Biochemist: What is the target, and where does the binder sit?

Structural biologist: It is a DUF551 domain-containing protein, and the binder, a nanobody, covers several strands and their neighboring loops. All structures and binding outcomes here are computed, not measured.

Biochemist: Here are the sequences, each numbered sequentially rather than by an antibody scheme.

Target: MSGWIKVSGTEDVPIGEWLVIMANGKKGFCEVNKTRNGTIAVINGHFYFDLAPVIAYHALPTYEEEINNG

Starting nanobody: QVQLQESGGGLVQPGGSLRLSCAASGFTLSTVLAGWFRQAPGKEREFVAASLQSYEITNYADSVKGRFTISTDNAKNTVYLQMNSLNSGDTAVYYCAAARRIRAGVLRPENYDYWGQGTQVTVSS

A model of the two together, with the target as the first chain:
Amino acid sequence: MSGWIKVSGTEDVPIGEWLVIMANGKKGFCEVNKTRNGTIAVINGHFYFDLAPVIAYHALPTYEEEINNG
Amino acid sequence: QVQLQESGGGLVQPGGSLRLSCAASGFTLSTVLAGWFRQAPGKEREFVAASLQSYEITNYADSVKGRFTISTDNAKNTVYLQMNSLNSGDTAVYYCAAARRIRAGVLRPENYDYWGQGTQVTVSS
Repeated sequence: MSGWIKVSGTEDVPIGEWLVIMANGKKGFCEVNKTRNGTIAVINGHFYFDLAPVIAYHALPTYEEEINNG
Repeated sequence: QVQLQESGGGLVQPGGSLRLSCAASGFTLSTVLAGWFRQAPGKEREFVAASLQSYEITNYADSVKGRFTISTDNAKNTVYLQMNSLNSGDTAVYYCAAARRIRAGVLRPENYDYWGQGTQVTVSS
């Protein structure tokens, strides 16, 4: 799996924005933020503690605009 | 110039089906986040579905999960929303949206760069 980094649960995902794979095989969009009370992950708009654990994450792809030399 | 153009809206009976289309020009849909939002009268625009086709990732609002399916046709540069088992709560203007700079907050309309004009879906007996 090129570019996918395996983890042992949602708490192991670094702070940032990621694509994720969860233990139930579903994929999603994940935001991990540091708060005053600790690190919080939100996956597809839901707090992570109601979801299957993350088993892999991947950087968000970037779309680069074509450069026109004109 | 980027454009998104929706089609396929209309009047349908409860329990019926419609397929919405969103044709993209000025960019390639397979490389962007594509989504559908809807807005009913008196309500805020709400997330319906999103697709990042190259990673086989789809996401659905809880209210449509199991009834709606987002898909893409790369040859036609078009994203679809198949809507089944429609009910009166699905009546809204449906908007196609796309984001070149992909953010994880896919439910937030402000993270989408491009929008279509909307197509009306009306569910009535």

Each step mutates the parent, the best design so far. What does T31K/Y55H do?

Structural biologist: Predicted affinity is essentially unchanged, so the parent stays. In CDR1, lysine meets target Y63 as threonine does. In CDR2, histidine keeps tyrosine's contacts with target L19, H58 and P61 and its backbone hydrogen bond to K27.

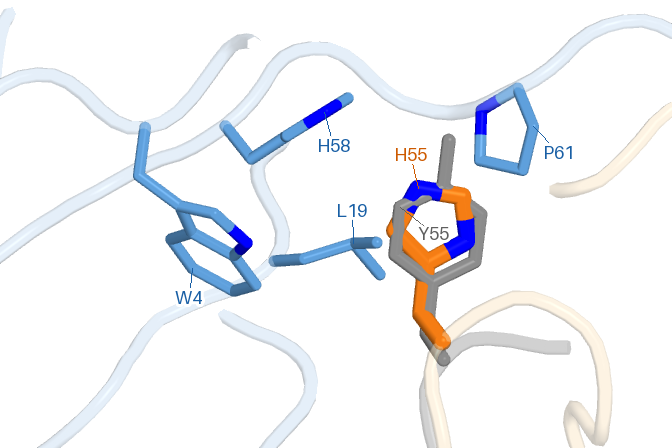
Y55H beside target L19, H58 and P61, with the old side chain gray, the new one orange and target residues blue. These views use one predicted model apiece and draw its polar contacts as dashes; a bond that most other predictions lack is treated as absent in the text.

Biochemist: And T31K/E56D/R100L?

Structural biologist: Predicted affinity increases, making this the parent. Binder K31 and L100, in CDR3, both retain contact with target Y63, while D56, like the glutamate, only grazes target K27. Binder F27 and T28 now engage Y63 too. Leucine may suit that aromatic ring, but no mutation is isolated.

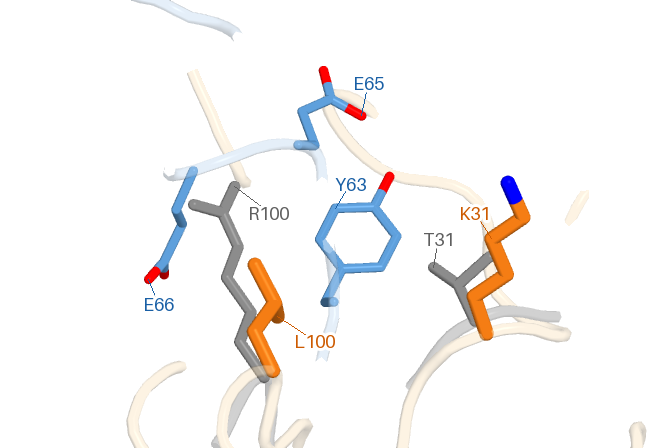
R100L and T31K near target Y63, E65 and E66.

Biochemist: What about Y55R/N59R?

Structural biologist: That is a large predicted loss, and the complex cannot be modeled reliably. In the parent, these CDR2 residues touch the target's L19 patch and N44, respectively. Long, charged arginines may fit poorly there, though that is inference.

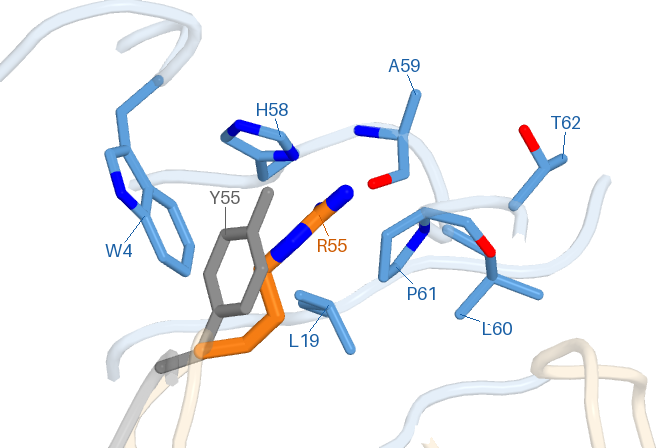
Y55R laid onto the parent's pose, near target L19, H58 and P61.

Biochemist: How does F27Y/A104E fare?

Structural biologist: It is predicted to bind far worse, with no dependable placement. The parent's F27 lies against target Y63, and its A104, in CDR3, nestles among target E17, F29 and E31. A glutamate between acidic neighbors could be repelled, although the tyrosine may contribute.

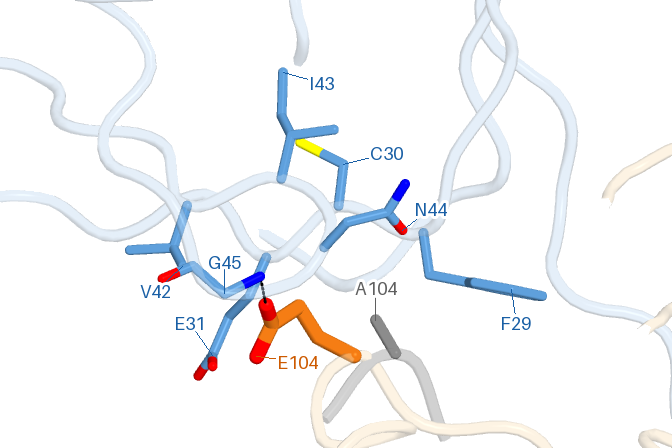
A104E near target F29, C30 and E31.

Biochemist: Y55V/L100N?

Structural biologist: Predicted affinity falls sharply, and the binding mode is uncertain. Valine removes the ring lying against target L19, H58 and P61, while asparagine puts a polar group where leucine meets target Y63. Either could cost nonpolar contact.

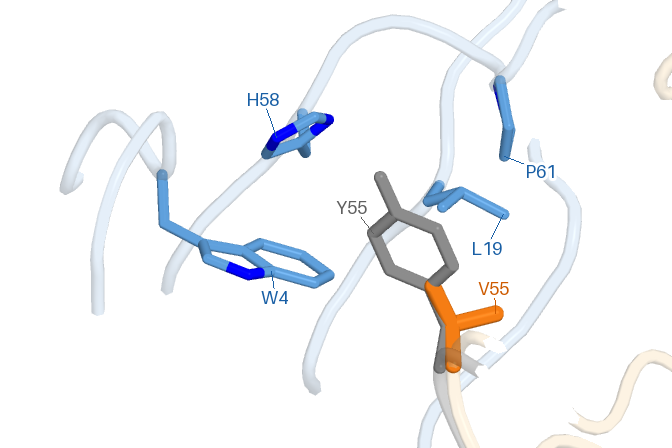
Y55V with target W4, L19, H58 and P61.

Biochemist: What happens with V32G/I57V?

Structural biologist: This gives a predicted gain and becomes the parent. Glycine in CDR1 gives up most of valine's contact with target Y63, while V57 in CDR2 still reaches target L19, K27, G28 and F29. Binder T58 gains a backbone hydrogen bond to target N44, and binder N59 reaches F29. Less bulk may let the loops settle closer.

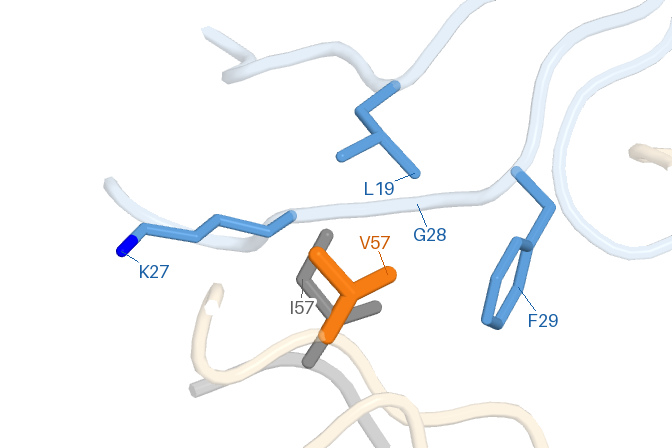
I57V against target L19, K27, G28 and F29.

Biochemist: And F27H/V57I/A104Y?

Structural biologist: Predicted affinity is much lower. H27 loses phenylalanine's hold on target Y63, while I57 keeps valine's partners. Y104 reaches target C30 and V42 but loses alanine's F29 contact and backbone hydrogen bond to E17. Binder T28 and T58 also lose backbone hydrogen bonds, suggesting a shifted fit.

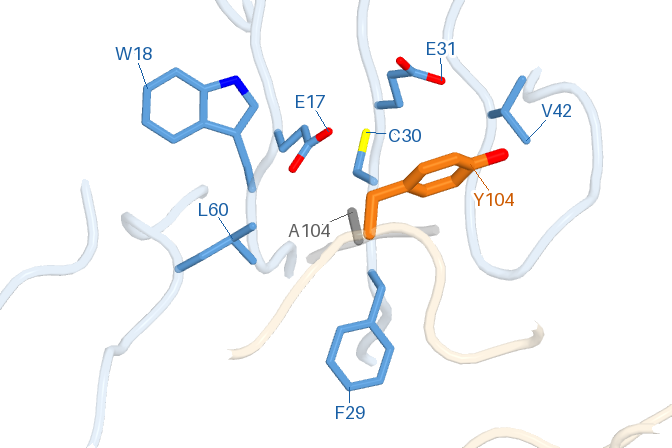
A104Y among target E17, F29, C30, E31 and V42.

Biochemist: What does T28W/I102W do?

Structural biologist: It is predicted to weaken binding greatly. W28 keeps the backbone hydrogen bond to target Y63 and adds side-chain contact. In CDR3, W102 spreads from isoleucine's partner, target P61, onto L60, T62, Y63 and E66. Yet binder V57 loses target L19, so the added bulk may displace CDR2.

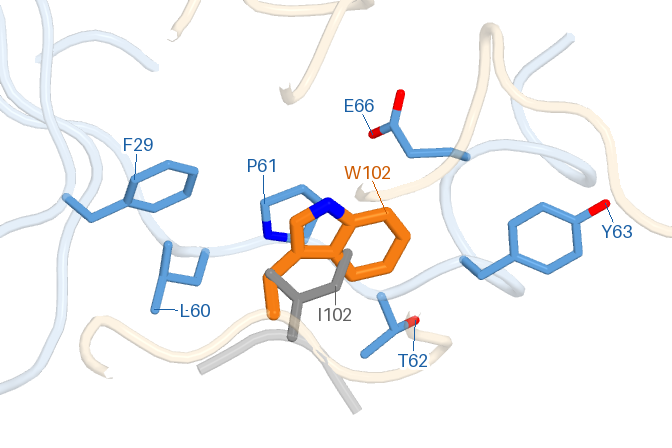
I102W beside target L60, P61, T62, Y63 and E66.

Biochemist: How about Y55H/L107H?

Structural biologist: Predicted affinity is higher, and both mutations carry forward. H55 retains the ring's contacts, trading tyrosine's hydrogen bond with target E66 for one with target H58. Binder 107, in CDR3, goes from brushing target G45 to brushing E31. The new bond may help, but Y55H alongside T31K gave no predicted gain, so context or H107 could matter.

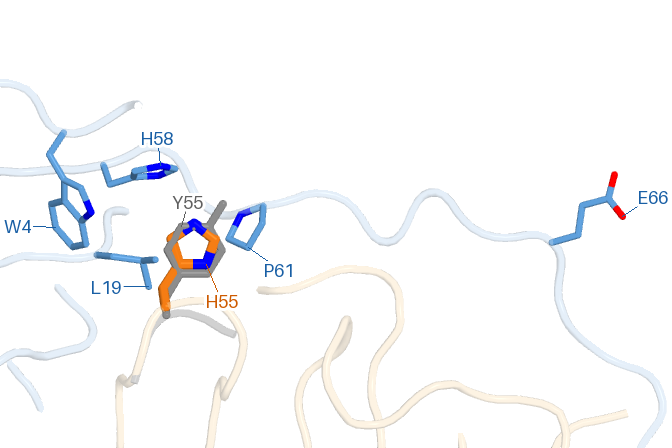
Y55H near target L19, H58, P61 and E66.

Biochemist: T28V/G32R/I102F?

Structural biologist: Predicted affinity decreases steeply. V28 loses threonine's hydrogen bonds to target Y63 and E65, and R32 only skims that loop. F102 adds target L60 to its P61 contact, but binder F27 leaves Y63 and H55 loses its bond to target H58. Again, extra bulk may disturb the fit.

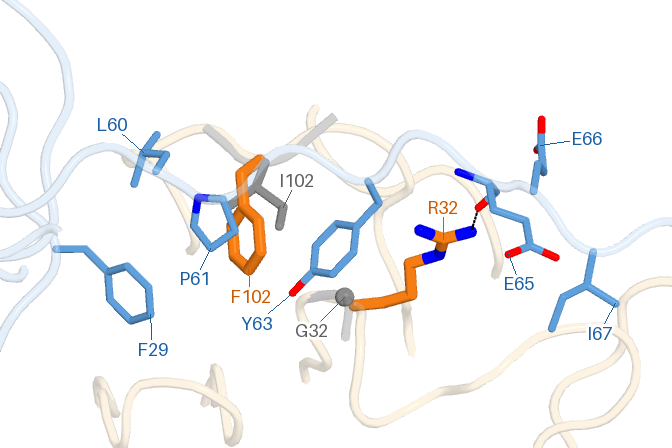
I102F and G32R near target L60, P61, Y63 and E65.

Biochemist: What comes of T28L/A104G?

Structural biologist: It is predicted to bind worse. L28 keeps the backbone bond to target Y63 but lacks the hydroxyl to bond with E65. G104 keeps its backbone bond to target E17 but loses alanine's packing against E17, F29 and E31. That methyl group probably fills useful space, though both mutations remove contacts.

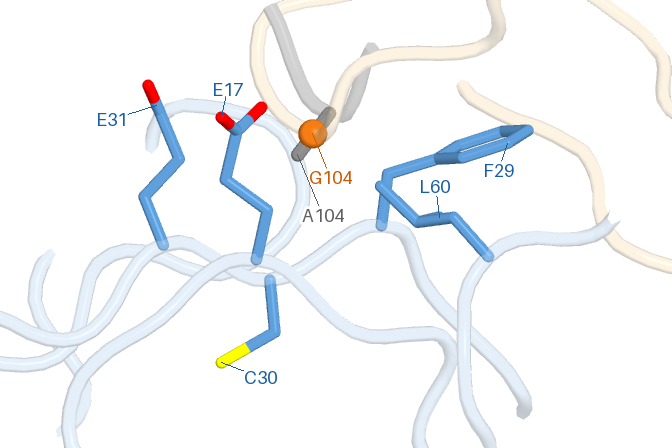
A104G beside target E17, F29 and E31.

Biochemist: And N59L/L100F?

Structural biologist: The predicted loss is large. L59 keeps target N44 but loses F29. F100 stays on target Y63, adding a backbone hydrogen bond, but loses I67. Binder L33, V57 and T58 also shed contacts, so the disturbance seems to spread.

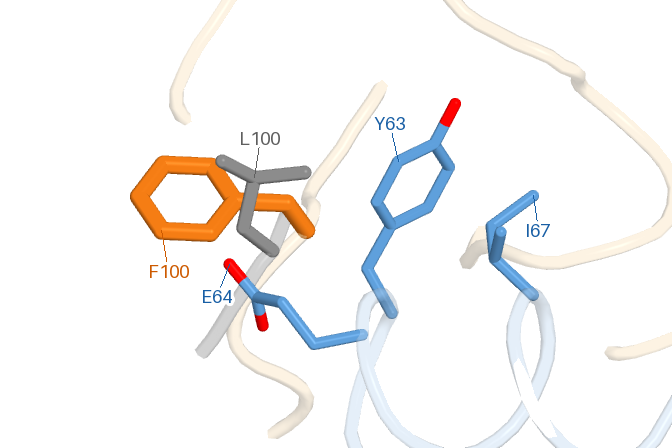
L100F with target Y63, E64 and I67.

Biochemist: What about the reversions H55Y/V57I?

Structural biologist: Predicted affinity decreases. Both residues keep their packing partners around target L19, but the hydrogen bonds from binder 55 to target H58 and from binder T58 to target N44 disappear. That supports the smaller pair without separating their contributions.

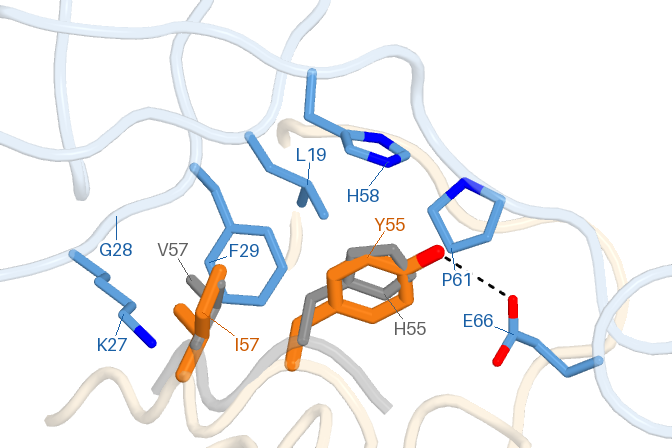
H55Y and V57I near target L19, K27, F29 and H58.

Biochemist: How does L33Y/H55F do?

Structural biologist: It is predicted to weaken binding. Y33, in CDR1, loses leucine's contact with target F29. F55 additionally reaches target W4, but its side chain cannot hydrogen-bond to H58. Binder F27, T28 and L100 also lose contacts with target Y63.

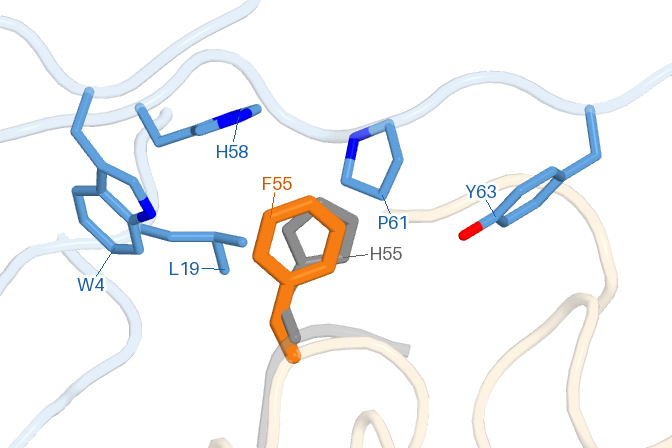
H55F among target W4, L19, H58 and P61.

Biochemist: N59S/R103N/R108N?

Structural biologist: Predicted affinity holds about level, and the parent stays. S59 preserves contact with target F29 and N44. In CDR3, the asparagines give up the arginines' salt bridges to target E17 and E31. Those bridges appear dispensable in this combination, perhaps because water competes for the charges.

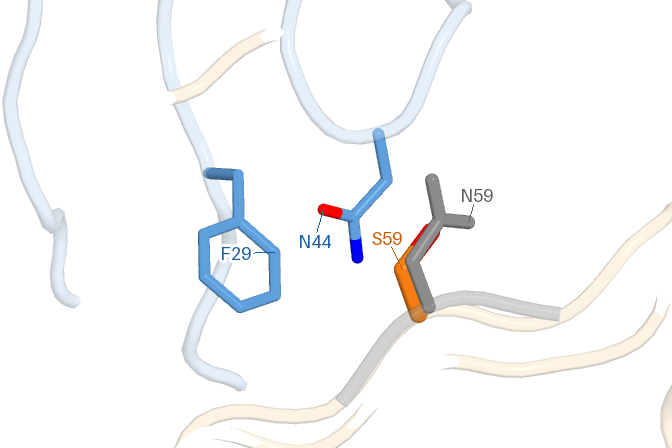
N59S beside target F29 and N44.

Biochemist: And L33D/R103Q?

Structural biologist: Predicted affinity plunges, and no trustworthy complex emerges. Glutamine cannot form arginine's salt bridge to target E17, but losing that bridge was tolerated in the previous step. Suspicion therefore falls on aspartate, a charge replacing the leucine against target F29.

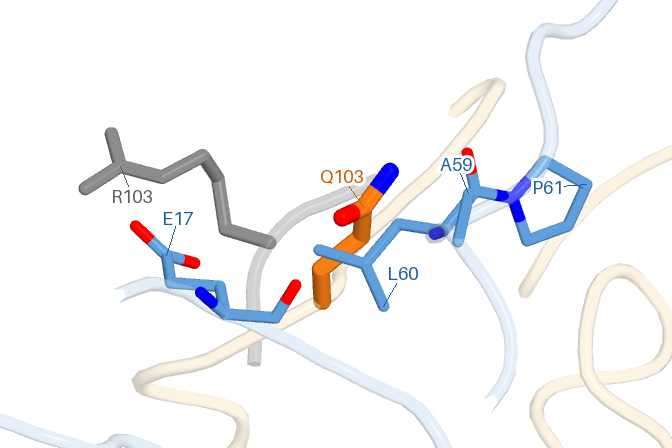
R103Q laid onto the parent's pose, near target E17, L60 and P61.

Biochemist: What does L33S/T58N/R108H do?

Structural biologist: It is predicted to bind much worse, with its position unresolved. In the parent, these residues contact target F29, N44 and E31, respectively. Since R108 was replaceable earlier, losing leucine's nonpolar surface is a plausible cause, though N58 could also unsettle CDR2.

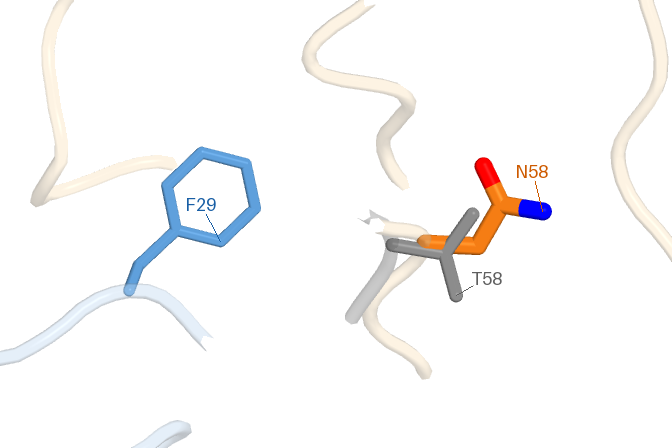
T58N laid onto the parent's pose, near target F29.

Biochemist: Which design comes out best overall?

Structural biologist: The one carrying T31K/V32G/Y55H/E56D/I57V/R100L/L107H. Its predicted affinity is far higher than the starting design's, and its interface is confidently modeled.

Final nanobody: QVQLQESGGGLVQPGGSLRLSCAASGFTLSKGLAGWFRQAPGKEREFVAASLQSHDVTNYADSVKGRFTISTDNAKNTVYLQMNSLNSGDTAVYYCAAALRIRAGVHRPENYDYWGQGTQVTVSS

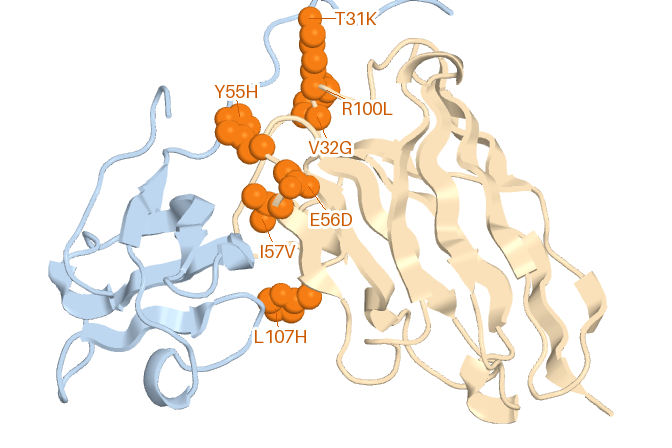
The final complex, with the target pale blue, the binder pale orange and side chains that differ from the start as orange spheres.

Biochemist: So what does this target want from a binder?

Structural biologist: The predictions favor moderately sized nonpolar side chains over target L19, F29 and P61, supplied by binder L33, L52, V57, I102 and V106. They favor histidine at binder 55, able both to pack and to hydrogen-bond with target H58, and a small alanine at 104 between target E17, F29 and E31. Around target Y63, they favor binder F27 and L100 for packing and T28 for hydrogen bonding. Binder 59 accommodates asparagine or serine, and the salt bridges from 103 and 108 seem less important.

Because the mutations come in groups, the cautions are inferences: avoid polar or bulky replacements at binder 33, large aromatics at 102, arginine or valine at 55, and charge, bulk or glycine at 104. Touching more of the target does not by itself raise predicted affinity.